# Designing an antibody Fv against a Schleiferilactobacillus LXG domain-containing protein

The helical site on this LXG domain-containing protein from Schleiferilactobacillus mixes aliphatic side chains with many carboxylates. A binder has to cover the nonpolar surface without stripping water from acidic groups that it cannot pair. All structures and outcomes described here are computed predictions, and none has been checked by experiment.

Target: MVKAQQKYLFYAKTINDVVEGITDIQEKMDPDYQQVKNAINDDTVGDIPEDKYFSIIENFTKGTNGYRDLETKLEKSTVPARLMGNHHLLVGAFKAFVAGCQAMIDSMHDDRTVDVKAFQAAEAAQDKATDDIGKYLGRVDQLV

Starting Fv: VH: QITLKESGPTLVKPTQTLTLTCTFSGFSRAYKFLPDSWIRQPPGKALEWLASISFTGGQDYNPSLKSRLTVTKDTSKNQVVLTMTNMDPVDTATYYCARERKRTPVYWGQGTLVTVSS VL: DIQMTQSPSSLSTSVGDRVTITCRASQDISNKVAWYQQKPGKAPKLLIYDASKLQSGVASRFSGSGSGTDFTFTISSLQPEDVATYFCQQAYSYPLTFGQGTKLEIK

The predicted pose of the binder on its target:
Amino acid sequence: MVKAQQKYLFYAKTINDVVEGITDIQEKMDPDYQQVKNAINDDTVGDIPEDKYFSIIENFTKGTNGYRDLETKLEKSTVPARLMGNHHLLVGAFKAFVAGCQAMIDSMHDDRTVDVKAFQAAEAAQDKATDDIGKYLGRVDQLV
Amino acid sequence: QITLKESGPTLVKPTQTLTLTCTFSGFSRAYKFLPDSWIRQPPGKALEWLASISFTGGQDYNPSLKSRLTVTKDTSKNQVVLTMTNMDPVDTATYYCARERKRTPVYWGQGTLVTVSS
Amino acid sequence: DIQMTQSPSSLSTSVGDRVTITCRASQDISNKVAWYQQKPGKAPKLLIYDASKLQSGVASRFSGSGSGTDFTFTISSLQPEDVATYFCQQAYSYPLTFGQGTKLEIK
């Protein structure tokens, strides 16, 4: 049987691993994200070379699948009883983040056009979800 | 645009407690979760790391100063606060906040000069 | 604590010259070194991380190399705007530690 103190240590390690993983994945996606964002702002999406356009979608898909793996890691974590309510809120916010990442991919069409409204809504959904994630991460220290 | 700004007193008397606040803005997505640090630089001297705080509240302190330092984080205000007790004239320095990536301060505030004198 | 010993402490050279600054760590730190530029009255600016990787928006004349304990920072062709103090920093473990700096001057 795991002591209460060991449950907090395992949970803290899981949280740190997830936060580090989210950041690592964003760094791998960011150059491609900035290229698409700049192309949308400059109305030059059609100027992105075909091989680059689809490699960007592939990079975002790989990143989003990595986020799904981190969501699973969070869901399967050993959760101290005092943190269970906050953990459920955190998982919900993480699911919303993953959904926002998928929505961004879906806004990039196979005919090499981007639904700009959908892309920008996905950006906003990701930012809101990460604000919520941050709120629930901040509560972890307060509830211990 | 990412910005960091230190605020607090610029003059303290010996033995007083210094409280500095760093306010962050312009973050997107996962960059909101990066750890933050306080680093100081006495005039004409090397940089000295004081403390770091992870987004979840985990703290690391310079061992030579640990008994005098407290770092806290208020995520709702986008703020990190440093408290340093029992200030001495040798603590006169420019104090910086920074945001780290893998223990590397990447984003820096402009710094605030804190002078400790009677 | 990991000490970072930087040399030289100061350097005076001409525009267009190659500049080399070194740091030695008191233990093996893998490639976990960063290099900063600091101009008077300003915060440090990150130039190089992980010993050799160029930070976004930093001019390509700046480079770094090394692994283990010995690290080198290079400016391939000194420009007038590169007059500054340069610091190394180990990112291997807390407490974070910095070299004492190299003051770079022209002429």
């Amino acid at each position: 049987m795991v002591k209460a103190q060991q449950k907090y240590l395992f949970y803290a390690k899981t949280i740190n691993d997830v936060v580090e993983g989210i950041t690592d994945i964003q760094e791998k996606m960011d150059p491609d994200y900035q290229q698409v964002k700049n192309a949308i702002n400059d109305d030059t999406v059609g100027d992105i070379p075909e091989d680059k356009y689809f490699s960007i979608i592939e990079n975002f898909t790989k990143g989003t699948n990595g986020y799904r793996d981190l969501e699973t890691k969070l869901e399967k974590s050993t959760v101290p009883a005092r943190l269970m309510g906050n953990h459920h809120l955190l998982v919900g916010a993480f699911k919303a983040f993953v959904a926002g990442c998928q929505a961004m991919i879906d806004s990039m069409h196979d005919d090499r056009t981007v639904d700009v409204k959908a892309f920008q809504a996905a950006e906003a959904a990701q930012d809101k979800a990460t604000d919520d994630i941050g709120k629930y991460l901040g509560r972890v220290d307060q509830l211990v | 645009q990412i910005t960091l700004k230190e605020s607090g007193p610029t003059l303290v008397k010996p033995t007083q407690t210094l409280t500095l606040t760093c306010t962050f803005s312009g973050f997107s997505r996962a960059y909101k979760f990066l750890p933050d640090s306080w680093i100081r630089q006495p005039p004409g001297k090397a940089l000295e790391w004081l403390a770091s705080i992870s987004f979840t509240g985990g703290q690391d302190y310079n061992p030579s100063l640990k008994s005098r330092l407290t770092v806290t984080k208020d995520t709702s205000k986008n703020q990190v606060v440093l408290t340093m007790t029992n200030m001495d004239p040798v603590d006169t320095a420019t104090y910086y906040c920074a945001r780290e990536r893998k223990r590397t301060p990447v984003y820096w505030g402009q710094g605030t000069l804190v002078t400790v004198s009677s | 604590d990991i000490q970072m010993t930087q040399s030289p402490s100061s350097l005076s050279t001409s525009v267009g010259d190659r500049v080399t600054i070194t740091c030695r760590a008191s233990q093996d730190i893998s490639n976990k070194v960063a290099w900063y530029q600091q101009k008077p009255g300003k915060a440090p600016k990150l130039l190089i991380y992980d010993a050799s990787k160029l930070q976004s928006g930093v001019a390509s004349r700046f480079s770094g190399s090394g692994s283990g304990t010995d690290f080198t920072f290079t400016i391939s062709s000194l420009q007038p705007e590169d007059v500054a103090t340069y610091f190394c920093q180990q990112a291997y473990s807390y407490p974070l530690t910095f070299g004492q700096g190299t003051k770079l001057e022209i002429k």

Binder residues are marked HC (heavy chain) or LC (light chain), and unmarked residues belong to the target. Numbering is sequential along each chain. Each variant is made from and compared with the parent, the best design so far.

## The heavy-chain loops on the target helices

HC R29H with HC R101K is a probable large impairment. In the parent, HC Arg29 in CDR-H1 lies against Tyr33 and Gln126, while HC Arg101 in CDR-H3 forms salt bridges with Asp24 and Glu27. Both replacements give up arginine's reach and guanidinium group, but the variant cannot be placed reliably, so the cause is unresolved.

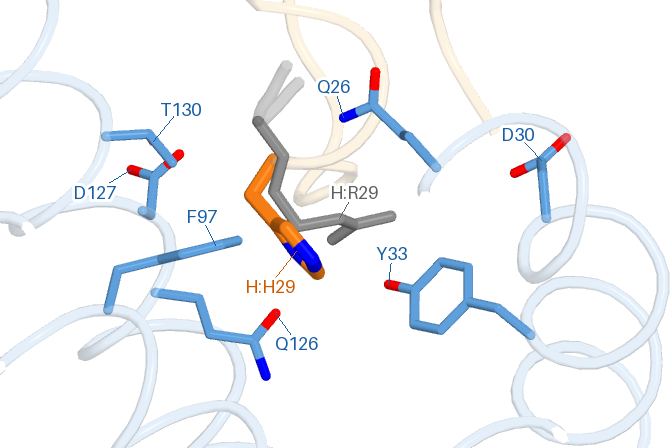
HC R29H near target Tyr33, Gln126 and Asp127, with the old side chain in gray, the new one in orange and target residues in blue. These views use one predicted model apiece and draw its polar contacts as dashes; the text counts only contacts that most of the models share.

Relative to the parent, HC K102R with LC Q55R makes the predicted interaction weaker. HC Arg102 keeps the lysine's salt bridge to Asp24, and LC position 55, in CDR-L2, has no lasting contact before or after. HC Arg29 even gains polar contacts with Gln126 and Asp127, so the contacts do not explain the loss.

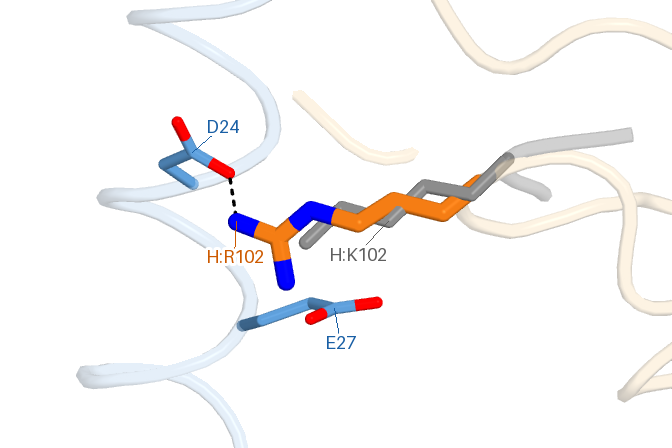
HC K102R beside target Asp24 and Glu27.

Introduced into the parent, HC F33H and HC T56N produce a large loss in computed binding. HC Phe33 in CDR-H1 normally covers a mostly nonpolar patch of Val19, Ile22, Thr130, Ile133, Gly134 and Leu137, and HC Thr56 in CDR-H2 also meets Leu137. More polar side chains plausibly suit this surface poorly, though there is no dependable model of the complex to show it.

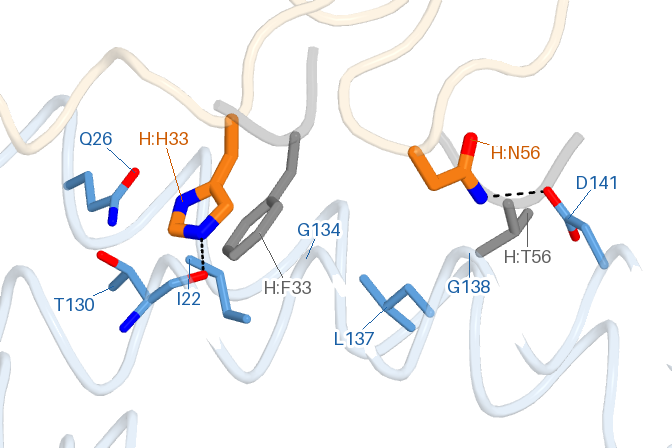
HC F33H and HC T56N with target Ile22, Thr130, Gly134 and Leu137.

If HC F33L, HC R101G and HC V106R are applied, binding is expected to stay about flat. HC Leu33 retains only Ile133 from the patch, and HC Gly101 gives up both salt bridges. However, HC Arg106 in CDR-H3 pairs with Glu27, and HC Phe27 picks up Tyr33 and Glu123. These gains may offset the losses. The parent is retained.

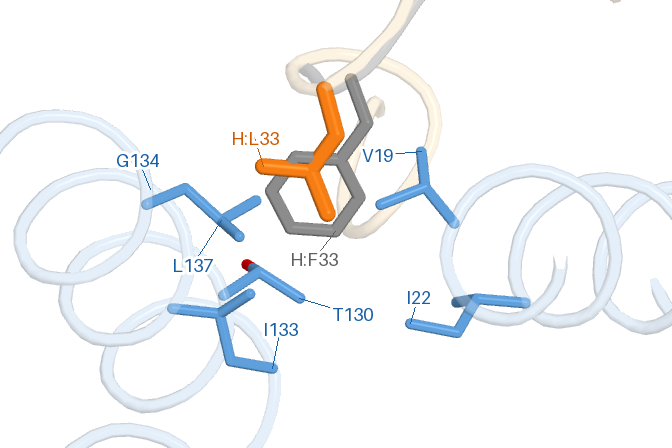
HC F33L among target Val19, Ile22, Ile133 and Leu137.

Modeled next are HC Y31P and HC T56F, which appear to impair binding severely. The parent's HC Tyr31 rests on Gln26 and hydrogen-bonds to Asp30. Proline cannot make that bond and may distort CDR-H1, while phenylalanine adds bulk near Leu137. Without a trustworthy pose, neither can be singled out.

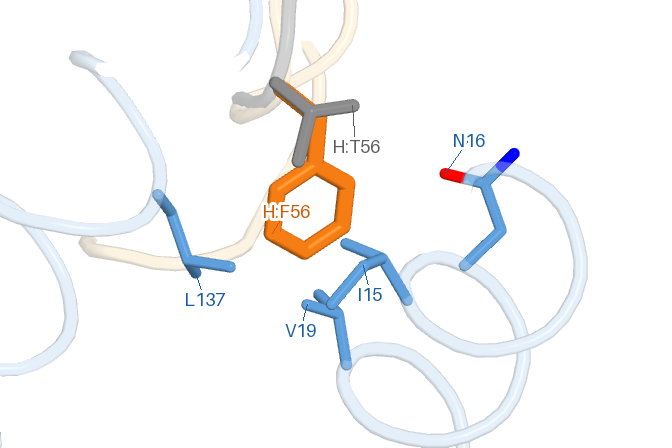
HC T56F, laid onto the parent's pose, near target Ile15, Asn16, Val19 and Leu137.

The combination of HC R29Q, HC F55I and HC G57R is a probable major setback. It removes a positive charge near Asp127, replaces the CDR-H2 ring that covers Gly134 and Leu137, and puts a long side chain where glycine only grazes Asp141. Any of these could matter, and the variant's placement is too uncertain to say which.

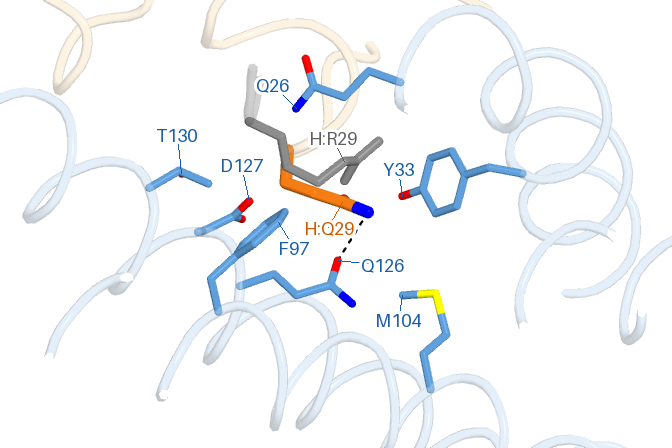
HC R29Q near target Tyr33, Phe97, Gln126 and Asp127.

## CDR-H1, Gln26 and the nonpolar patch

Compared with the parent, HC S28T with LC Q55R makes the predicted interaction stronger. HC Ser28 only brushes Gln26 and Asp127, whereas HC Thr28 makes a backbone hydrogen bond to Gln26. The branched side chain may steady the loop. LC Arg55 makes no persistent contact, but an indirect contribution cannot be excluded. Both substitutions are carried forward.

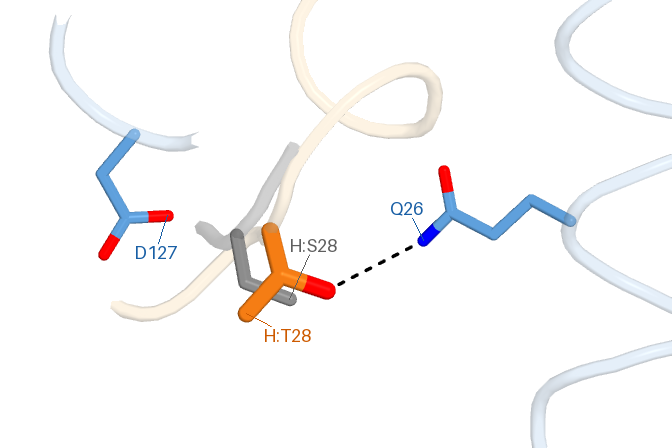
HC S28T with target Gln26 and Asp127.

In this new parent, HC T28L, HC F33R and HC L34V produce a steep loss in predicted binding, and no reliable pose emerges. They alter the residue bonded to Gln26, the ring on Val19 and Ile133, and a marginal contact with Thr23. Placing a charge on the nonpolar patch is one plausible cost.

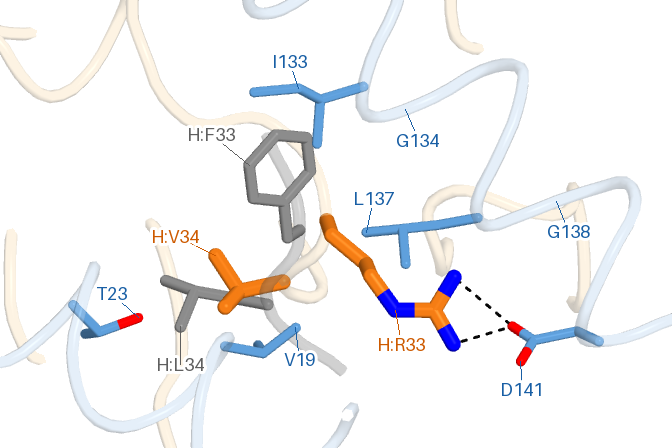
HC F33R and HC L34V near target Val19, Thr23, Ile133 and Leu137.

With HC A30W, HC F33Y and HC R101H applied, binding is expected to fall sharply. HC Trp30 reaches beyond the alanine's contacts to Phe97, Thr130 and Ile133. HC Tyr33 bonds to the Thr130 backbone but leaves Val19 and Ile133, HC His101 forms neither salt bridge, and HC Thr28 loses its bond to Gln26. The extra packing apparently cannot repay these losses.

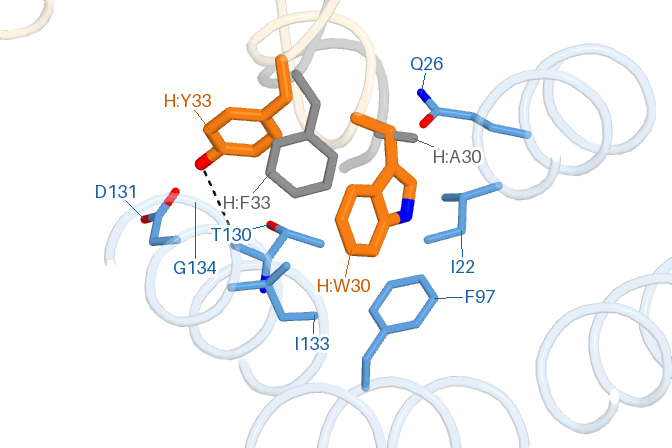
HC A30W and HC F33Y among target Ile22, Phe97, Thr130 and Ile133.

The modeled pair HC R29Q and HC K32Y appears to impair binding greatly. In the parent, HC Arg29 lies against Tyr33, Phe97 and Gln126, and HC Lys32 bonds to Thr130 and the Asp127 backbone while pairing with Asp131. The variant has no credible pose, but removing two positive charges beside this acidic stretch is a likely liability.

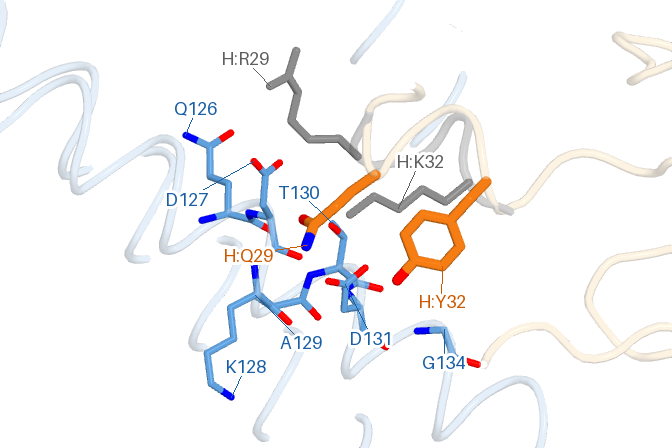
HC R29Q and HC K32Y, laid onto the parent's pose, along target Gln126, Asp127, Thr130 and Asp131.

HC F33L, HC F55H and HC R101G together are a probable impairment. HC His55 keeps the contacts with Gly134 and Leu137, but HC Leu33 again holds only Ile133, and HC Gly101 abandons Asp24 and Glu27. Unlike the earlier variant sharing those two substitutions, this one has no HC Arg106 to compensate, which may explain the difference.

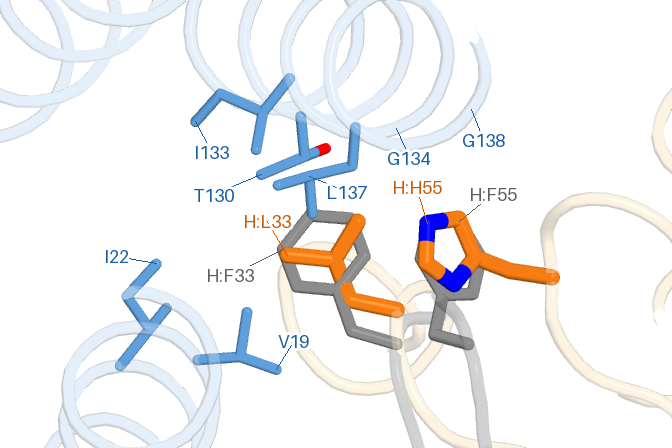
HC F33L and HC F55H with target Val19, Ile133, Gly134 and Leu137.

## The flanks of the site: Asp141, Asp30 and Glu27

Relative to the parent, HC T56Y, HC G57L and HC G58R strengthen the predicted interaction. HC Tyr56 spreads over Gly134, Leu137, Gly138 and Asp141, where threonine made only glancing contact. HC Arg58 adds a salt bridge to Asp141, while HC Leu57 has no stable partner. CDR-H1 also shifts, with HC Thr28 bonding to Asp30 instead of Gln26. Packing and charge pairing may both contribute, and all three substitutions pass into the parent.

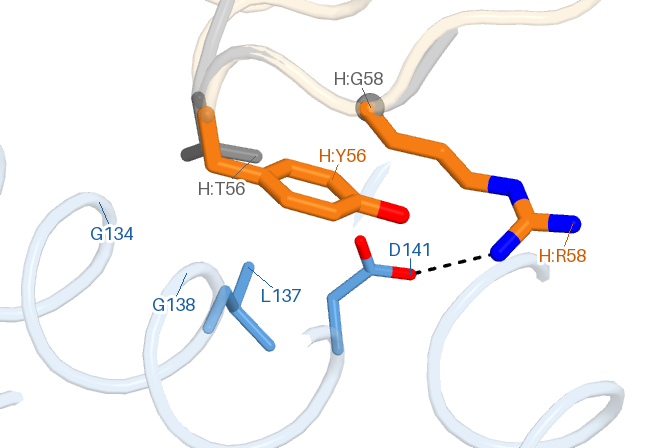
HC T56Y and HC G58R near target Leu137, Gly138 and Asp141, with the old binder laid onto the new pose.

Introduced into that parent, HC T28Y, HC Y56T and HC V106R produce a gain in computed binding. HC Tyr28 hydrogen-bonds to Asp30 and Gln34, leans on Tyr33 and recovers the backbone bond to Gln26. HC Thr56 trades the ring's broad coverage for contact with Val140 and a hydrogen bond to Asp141. HC Arg106 pairs with Glu27, where valine had no steady contact. The gain may come from any of these added polar pairings, and the variant becomes the parent.

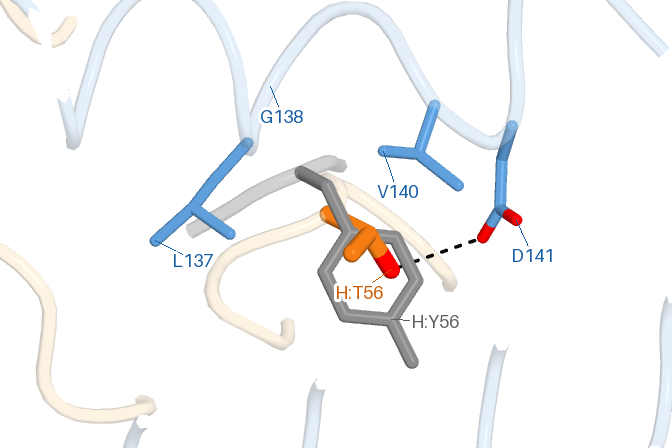
HC Y56T near target Leu137, Val140 and Asp141, with the old binder laid onto the new pose.

If HC Y28T, HC F33L and HC R101G are applied, predicted binding goes down. HC Thr28 keeps only the backbone bond to Gln26, HC Leu33 merely skims the nonpolar patch, and HC Gly101 forms no salt bridges. HC Arg106 seems unable to make up for losses at all three positions.

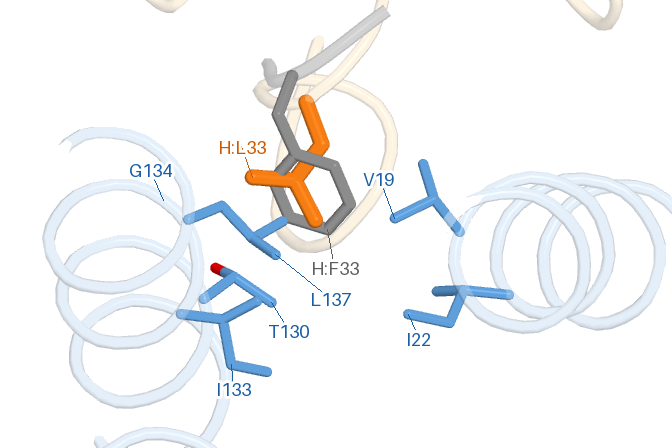
HC F33L facing target Ile22, Thr130, Ile133 and Gly134.

Modeled together, HC Y28T and HC P105F appear to weaken binding drastically. HC Thr28 keeps none of the tyrosine's contacts, and HC Tyr31 loses its bond to Asp30. HC position 105 has no steady contact as either residue, so any effect there is probably indirect, perhaps through the shape of CDR-H3.

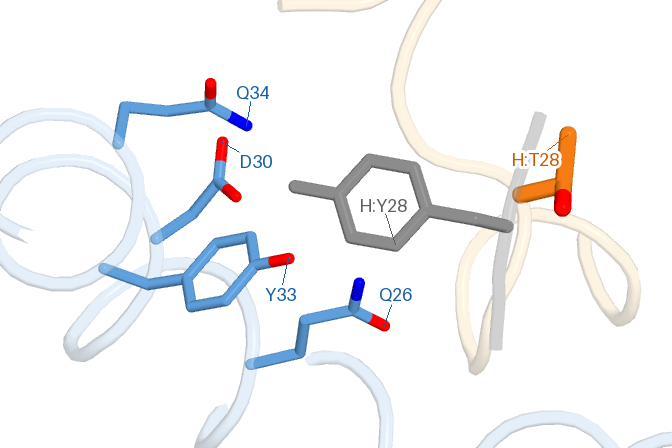
HC Y28T with target Gln26, Asp30, Tyr33 and Gln34.

HC Y28T, HC F33L and HC L57G amount to a probable impairment. HC Thr28 gives up Asp30, Tyr33 and Gln34, HC Leu33 contacts only Ile133, and HC Gly57 loses the contact that leucine makes with Gly138 in this parent. HC Arg29 also parts from Tyr33 and loses its salt bridge to Asp127. New packing by HC Phe27 apparently does not compensate.

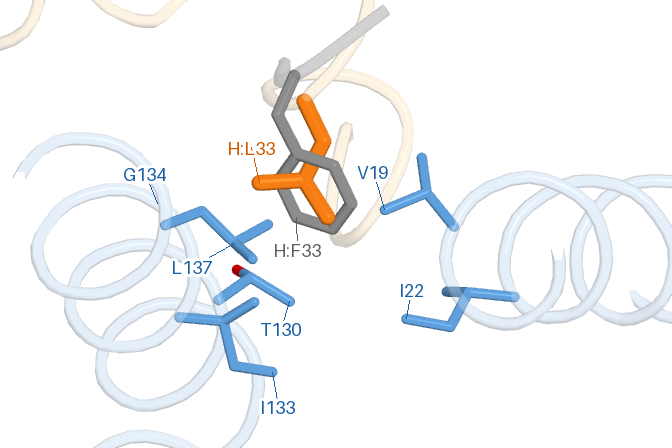
HC F33L beside target Val19, Thr130, Ile133 and Leu137.

## The whole interface

The best design carries HC S28Y, HC G57L, HC G58R, HC V106R and LC Q55R. It has a confidently modeled interface and is predicted to bind far better than the starting Fv.

Final Fv: VH: QITLKESGPTLVKPTQTLTLTCTFSGFYRAYKFLPDSWIRQPPGKALEWLASISFTLRQDYNPSLKSRLTVTKDTSKNQVVLTMTNMDPVDTATYYCARERKRTPRYWGQGTLVTVSS VL: DIQMTQSPSSLSTSVGDRVTITCRASQDISNKVAWYQQKPGKAPKLLIYDASKLRSGVASRFSGSGSGTDFTFTISSLQPEDVATYFCQQAYSYPLTFGQGTKLEIK

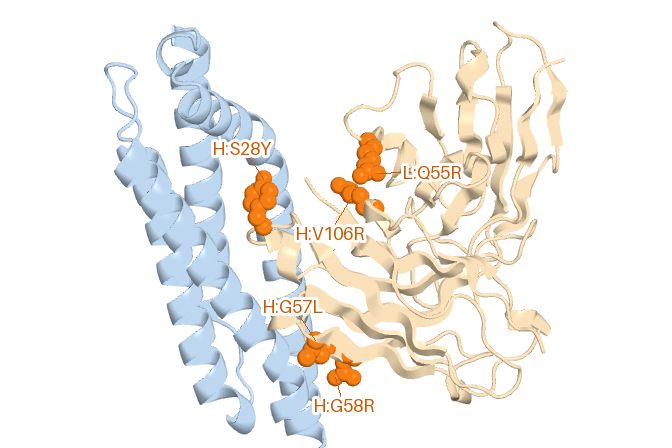
The final complex, with the target in pale blue, the binder in pale orange and side chains that differ from the start as orange spheres.

The predictions favor a nonpolar center surrounded by partners for the target's acids, although no substitution is tested alone. At the center, HC Phe33 covers Val19, Ile133 and Leu137, supported by HC Phe55 and a small HC Ala30. Tyrosines at HC positions 28 and 31 combine packing with hydrogen bonds to Asp30. Long basic side chains meet the other carboxylates: HC Arg29 with Asp127, HC Lys32 with Asp131, HC Arg58 with Asp141, and HC Arg101, HC Lys102 and HC Arg106 with the Asp24 and Glu27 pair. HC position 56 accommodates either threonine or tyrosine.

The predictions argue against polar, charged or smaller residues at HC position 33, against shrinking HC Tyr28, and against removing a basic side chain without giving its acid another partner. Adding or removing a loop proline also warrants caution.